The target is a DUF2480 family protein from Bacteroidota.

Target sequence: MFINKVENTGILALDLIDFKSNLAIQSFDIKTLLYREAIVKEKEFREALTAVDWSAFRNQAVAINCSVDAIIPPWVYMTLAEKLHPVAAYYDFKTVEALEIDLWIQALQAMDLSHFQQQKVVIRARPNIPASLYMLATERLIPIVQTLMYGEVGMAKVIFKKGKV

Starting minibinder sequence: MSSEGLNPEEREALRRFQEEDGDFLEAALLELRSSDDRARIARLVISDLRLLFEAEGGRYPARVQARVIERIEAEAARLSR

All structures and outcomes here are computed, not measured, and come from assessing the interface of each predicted complex.

## Positions 28 and 48

What happens when the starting binder takes A to L at position 28 and D to F at position 48?

The result is a large predicted loss. Binder A28 grazed target I71 and binder D48 rested against target I39, but the variant cannot be placed on the target with confidence. The bulkier side chains may crowd the interface, though neither can be blamed alone.

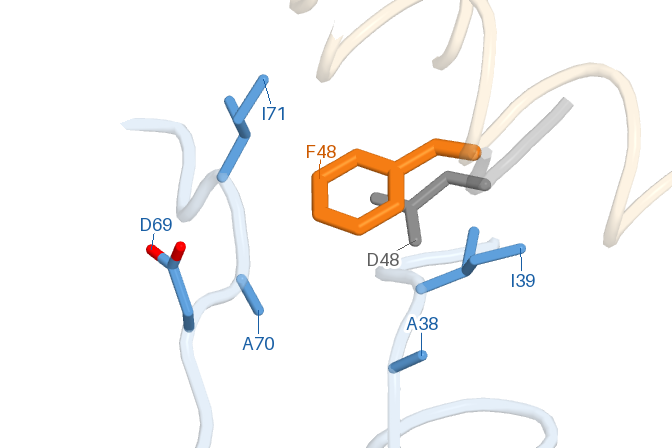
D to F at binder position 48 near target I39 and I71, with the old side chain gray, the new one orange and target residues blue. Each close-up shows one of several predicted models, with close polar atoms joined by dashes; the text counts only contacts that most of the models share.

## Position 45

How does V to A at position 45, in the binder's second helix, compare with the start?

It is a better predicted binder and becomes the current lead. V45 lay against target I71, which alanine only brushes. The binder loses its E31 contact with I71 and its E56 hydrogen bond to target Y35, but its L44 now reaches target A70 and its L52 reaches target K41. The smaller side chain may let the helix settle more favorably.

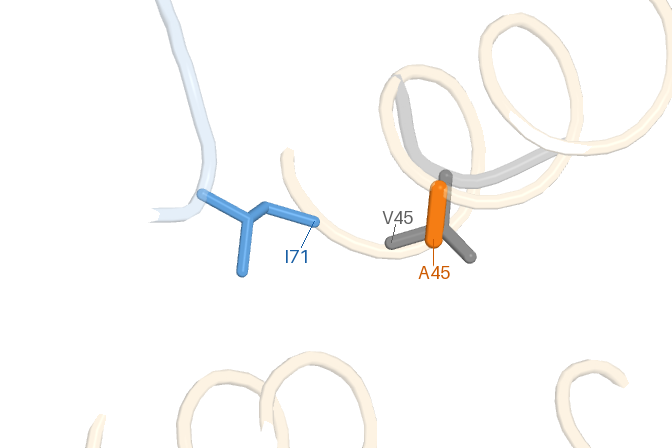
V to A at position 45, with target I71.

## Positions 23, 24 and 38

What comes of D to S at position 23, F to W at 24 and R to P at 38?

The variant scores about level with the current lead and is not kept. Serine retains the hydrogen bond to target W75 and removes a negative charge near target E42, but gives up packing against W75. Tryptophan covers target I39 and I71 as phenylalanine did, and position 38 has no stable contact either way.

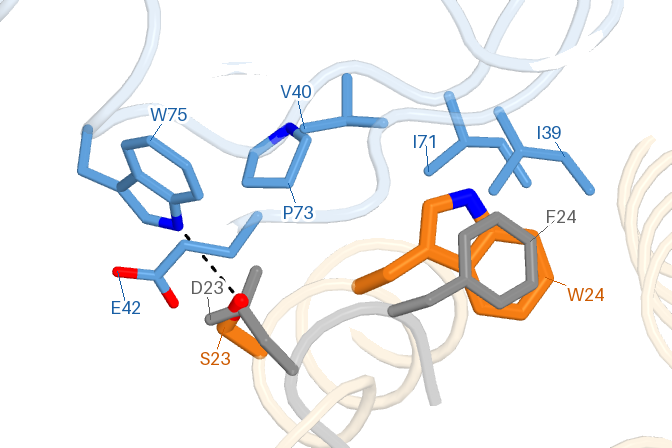
F to W at 24 and D to S at 23, with target I39, E42, I71 and W75.

## Positions 23 and 48

And D to S at both positions 23 and 48?

There is little predicted change, so the current lead stays. Binder S23 hydrogen-bonds to target E42 and W75, while S48 touches target I39 as aspartate did. Binder D21, however, trades its salt bridge with target K41 for a hydrogen bond to the E42 backbone, which may offset any benefit.

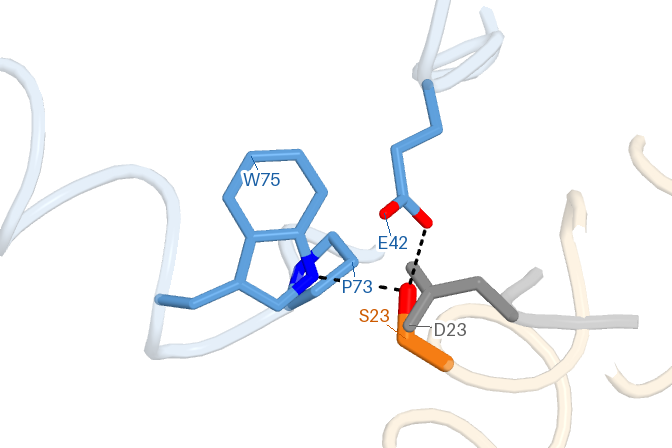
D to S at position 23, with target E42, P73 and W75.

## Position 21

What does D to V at position 21, in the binder's first helix, do?

It is predicted to destabilize the complex and is dropped. Aspartate formed a salt bridge with target K41, whereas valine merely leans on that lysine. In this setting, a nonpolar contact apparently does not repay the lost charge pair.

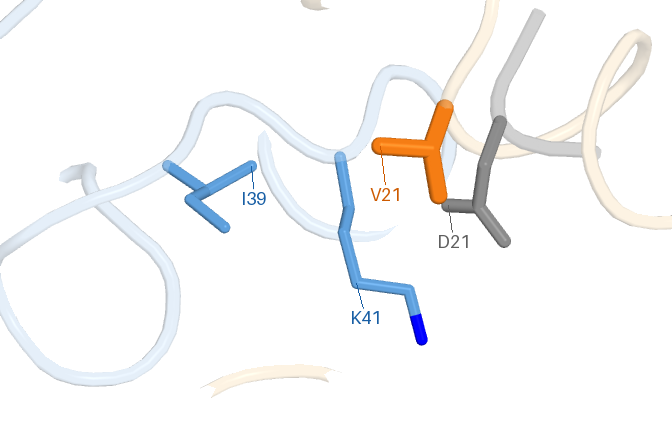
D to V at position 21, with target I39 and K41.

## Positions 24 and 48

How does F to W at position 24 fare alongside D to S at 48?

The pair is a predicted gain and becomes the current lead. Binder W24 keeps target I39 and I71, extends to P73 and hydrogen-bonds to the I71 backbone through a ring NH that phenylalanine lacks. Binder S48 still touches I39, without placing a charge beside that nonpolar residue. Each swap appeared earlier in a neutral combination, so neither earns sole credit.

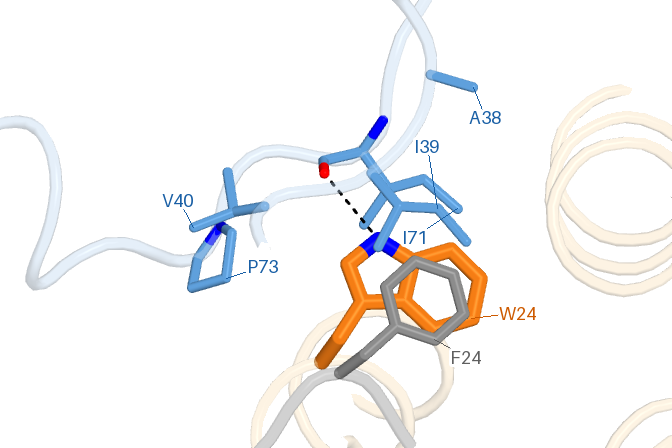
F to W at position 24, with target I39, I71 and P73.

## Position 63

What follows from R to A at position 63, in the binder's third helix?

The prediction hardly moves, and the swap is not kept. Neither side chain makes a lasting contact with the target, which probably explains the indifference.

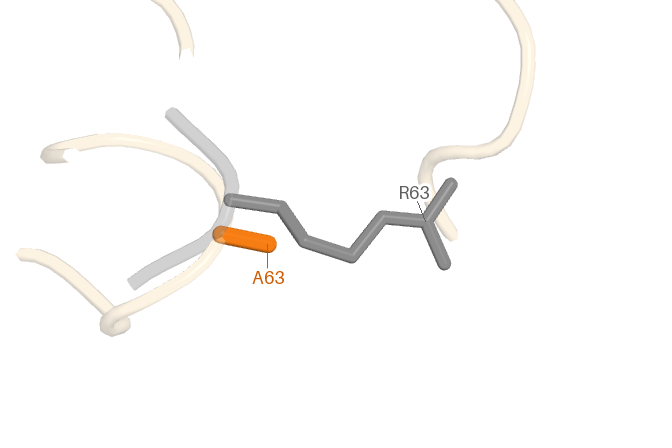
R to A at position 63, with no target residue near enough to draw.

## Positions 21 and 40

What about D to Y at position 21 with R to N at 40?

This is a much poorer predicted binder. Tyrosine lies against target I39 and K41 in place of the salt bridge to K41, and asparagine loses the salt bridge that binder R40 made with target D69. Removing both charge pairs is a plausible cause, though their shares are unknown.

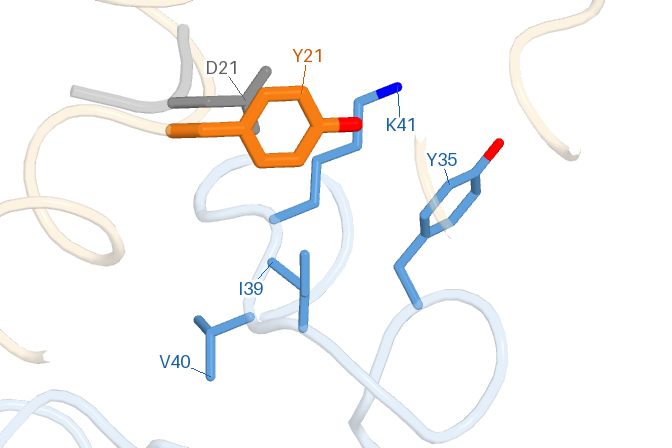
D to Y at position 21, with target I39 and K41.

## Positions 27, 52 and 56

How does the binder respond to A to L at position 27, L to R at 52 and E to M at 56?

It scores far below the current lead. Binder L27 adds target I71 to its P73 contact. R52 keeps target I39 and hydrogen-bonds to the V40 backbone, but leaves Y35 and K41. Methionine loses both the hydrogen bond to Y35 and the salt bridge to K41 that binder E56 supplied. The binder also shifts, parting its D21 from K41 and its D23 from target W75, so the damage seems widespread.

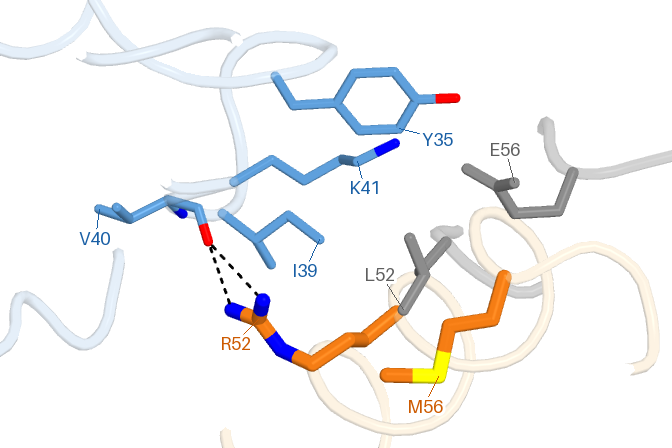
L to R at 52 and E to M at 56, with target Y35, I39, V40 and K41.

## Positions 15, 21 and 23

What is the effect of R to E at position 15, D to V at 21 and D to S at 23?

Together they are predicted to stabilize the complex, and all three enter the current lead. Position 15 makes no stable target contact. Valine gives up the K41 salt bridge and rests on target I39, while serine keeps target W75 and adds a hydrogen bond to target E42. Binder E20 also gains a backbone-to-backbone hydrogen bond with E42, and binder W24 reaches target V40.

Valine alone was a predicted loss in an earlier lead, so its value seems to depend on its neighbors.

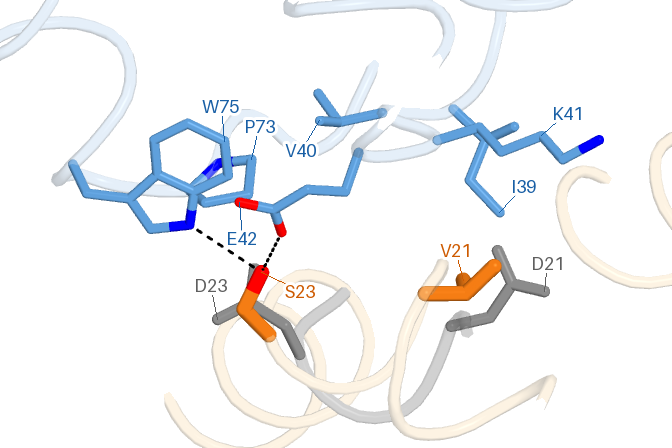
D to S at 23 and D to V at 21, with target I39, K41, E42 and W75.

## Positions 21, 23 and 24

What results from V to D at position 21, S to D at 23 and W to M at 24?

These swaps are expected to hurt and are left behind. Binder D21 leaves target I39 without recovering its salt bridge, and D23 again puts a negative charge near target E42. Methionine keeps target I71 and P73 but loses I39, V40 and the backbone hydrogen bond. Binder E20 also loses its backbone link to E42, suggesting that this stretch of helix works as a unit.

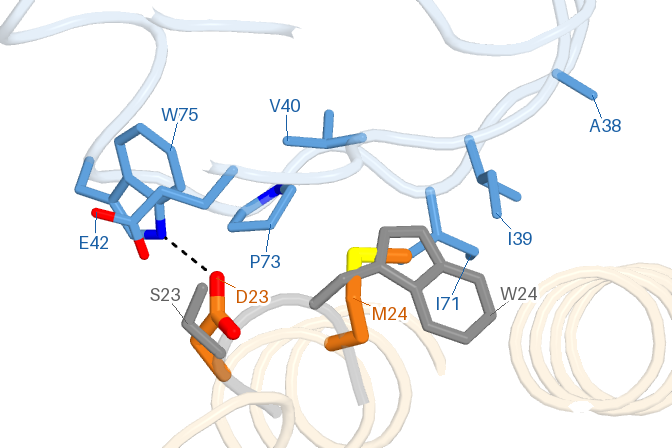
W to M at 24 and S to D at 23, with target I39, V40, E42 and I71.

## Position 51

Where does L to E at position 51, in the binder's second helix, leave things?

The predicted effect is about neutral, and the current lead stands. Leucine skimmed target A38, while glutamate sits against both A38 and R36. No salt bridge forms with that arginine, and the added contact brings no evident benefit.

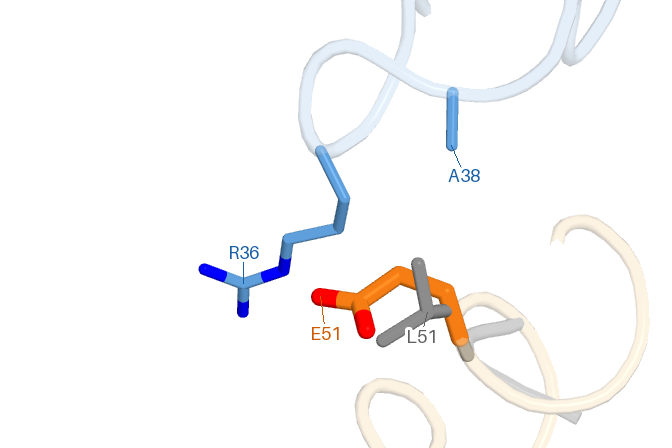
L to E at position 51, with target R36 and A38.

## Position 31

How about E to M at position 31, in the binder's first helix?

It scores much like the current lead and is not adopted. Methionine settles against target I71, which glutamate only grazed. The nonpolar pairing suits isoleucine, but may add little because binder W24, A28 and L44 already contact it.

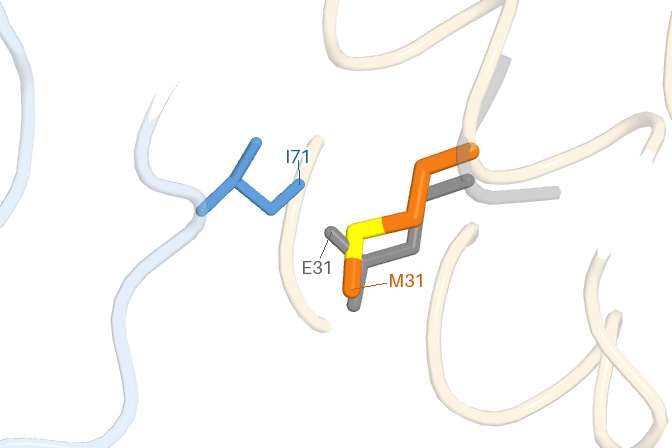
E to M at position 31, with target I71.

## Positions 27, 48 and 56

What happens with A to G at position 27, S to N at 48 and E to F at 56?

A large predicted loss follows. Glycine drops the contact with target P73 and generally makes helices less stable. Asparagine presses more closely on target I39. Phenylalanine lies against target Y35 and K41 but cannot reproduce glutamate's hydrogen bond and salt bridge. The changes at 27 and 56 are plausible causes, though neither is isolated.

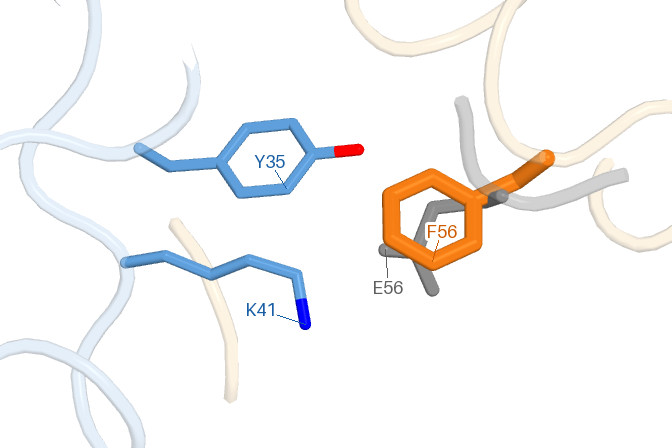
E to F at position 56, with target Y35 and K41.

## Positions 20, 28 and 49

What do E to D at position 20, A to N at 28 and L to F at 49 produce?

They make a far poorer predicted binder. The shorter D20 keeps its backbone link to target E42 but loses the K41 contact and the hydrogen bond to the K43 backbone. N28 sets a polar group against target I71, and F49 loses leucine's faint touch on target I39. Binder V21 and W24 also let go of I39 and I71, respectively, so several disruptions may add up.

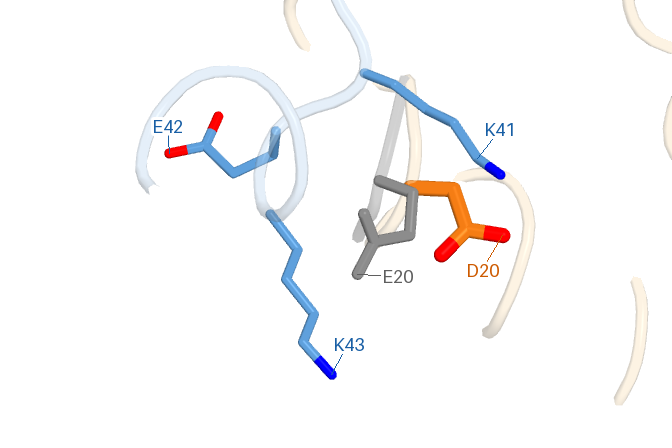
E to D at position 20, with target K41, E42 and K43.

## Position 24

How does W to I at position 24 fare?

It scores below the current lead. Isoleucine still touches target I39, V40, I71 and P73, but cannot hydrogen-bond to the I71 backbone. Binder A28 and A55 also lose contact with target I71 and R36, respectively. Tryptophan's broad ring and hydrogen bond seem to offer more than nonpolar character alone.

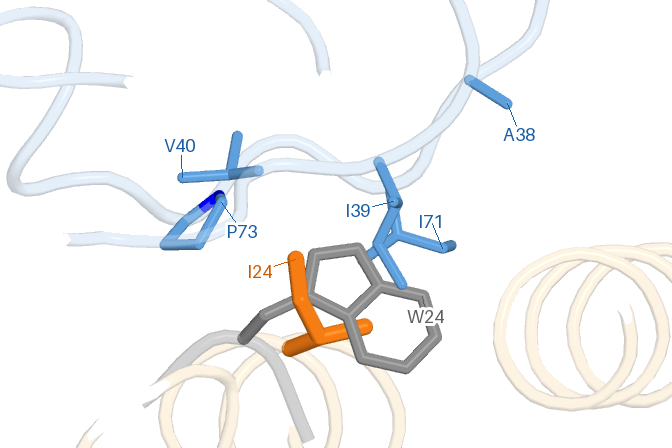
W to I at position 24, with target I39, V40, I71 and P73.

## Positions 19 and 20

What comes of E to R at position 19 and E to Q at 20?

Predicted binding is essentially unchanged, and neither swap is kept. Position 19 only brushes target E42 with either charge. Glutamine preserves glutamate's contacts with target K41, E42 and K43, suggesting that reach matters more than charge at position 20.

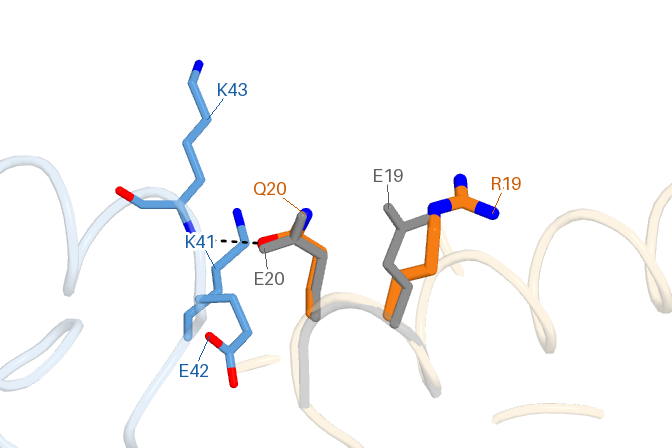
E to Q at 20 and E to R at 19, with target K41, E42 and K43.

## Positions 31, 44 and 52

What is the effect of E to K at position 31, L to F at 44 and L to W at 52?

They are predicted to destabilize the complex sharply. Binder K31 stays marginal, F44 keeps target D69, A70 and I71, and W52 adds target K41 to Y35 and I39. Binder E56 loses its hydrogen bond to Y35, but the contacts alone do not explain so large a drop. The larger rings may fit poorly.

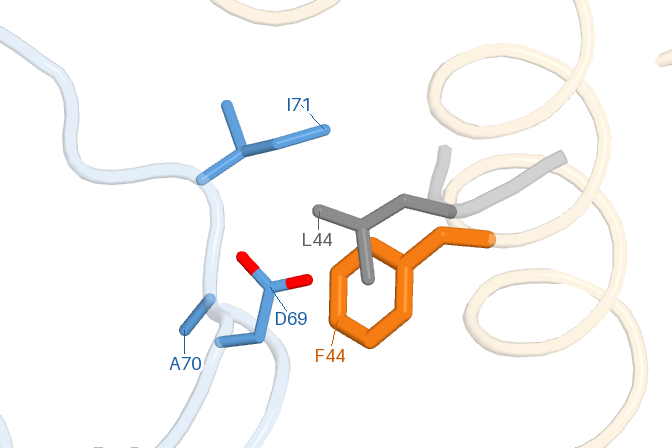
L to F at position 44, with target D69, A70 and I71.

## What this target wants

The best design overall carries E15, V21, S23, W24, A45 and S48. It is a far better predicted binder than the start, and its interface is modelled with confidence.

Final sequence: MSSEGLNPEEREALERFQEEVGSWLEAALLELRSSDDRARIARLAISSLRLLFEAEGGRYPARVQARVIERIEAEAARLSR

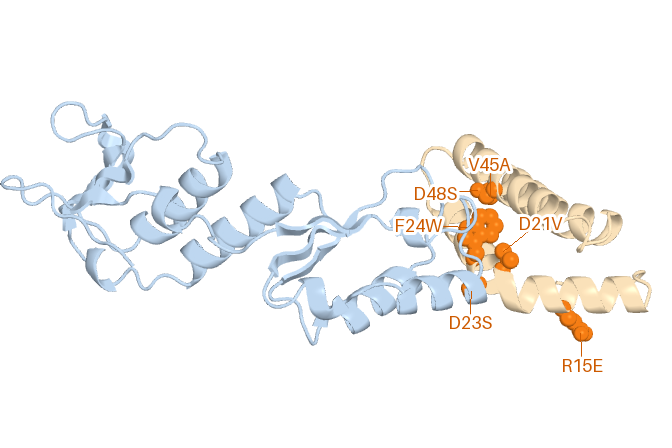
The final complex, with the target pale blue, the binder pale orange and side chains that differ from the start as orange spheres.

The predictions favor nonpolar cover for target I39, V40, I71 and P73. Binder W24 spans all four and hydrogen-bonds to the target backbone, with V21, A27, A28, L44 and L52 around it. Alanine is preferred to valine at 45, and serine is accepted at 48.

Around this patch, they favor designs with well-placed polar partners on the binder: glutamate or glutamine at 20 along target K41 to K43, serine at 23 for E42 and W75, arginine at 40 for D69, and glutamate at 56 for Y35 and K41. Positions 19, 31, 51 and 63 appear tolerant of the swaps tried.

The predictions argue against isoleucine at 24, and against removing the salt bridge at 21 without supporting swaps nearby. They also disfavor combinations that add bulk at 27, 28, 44, 48 or 52, shorten the side chain at 20, or remove the charges at 40 or 56, although the cost of each of those swaps alone is unknown.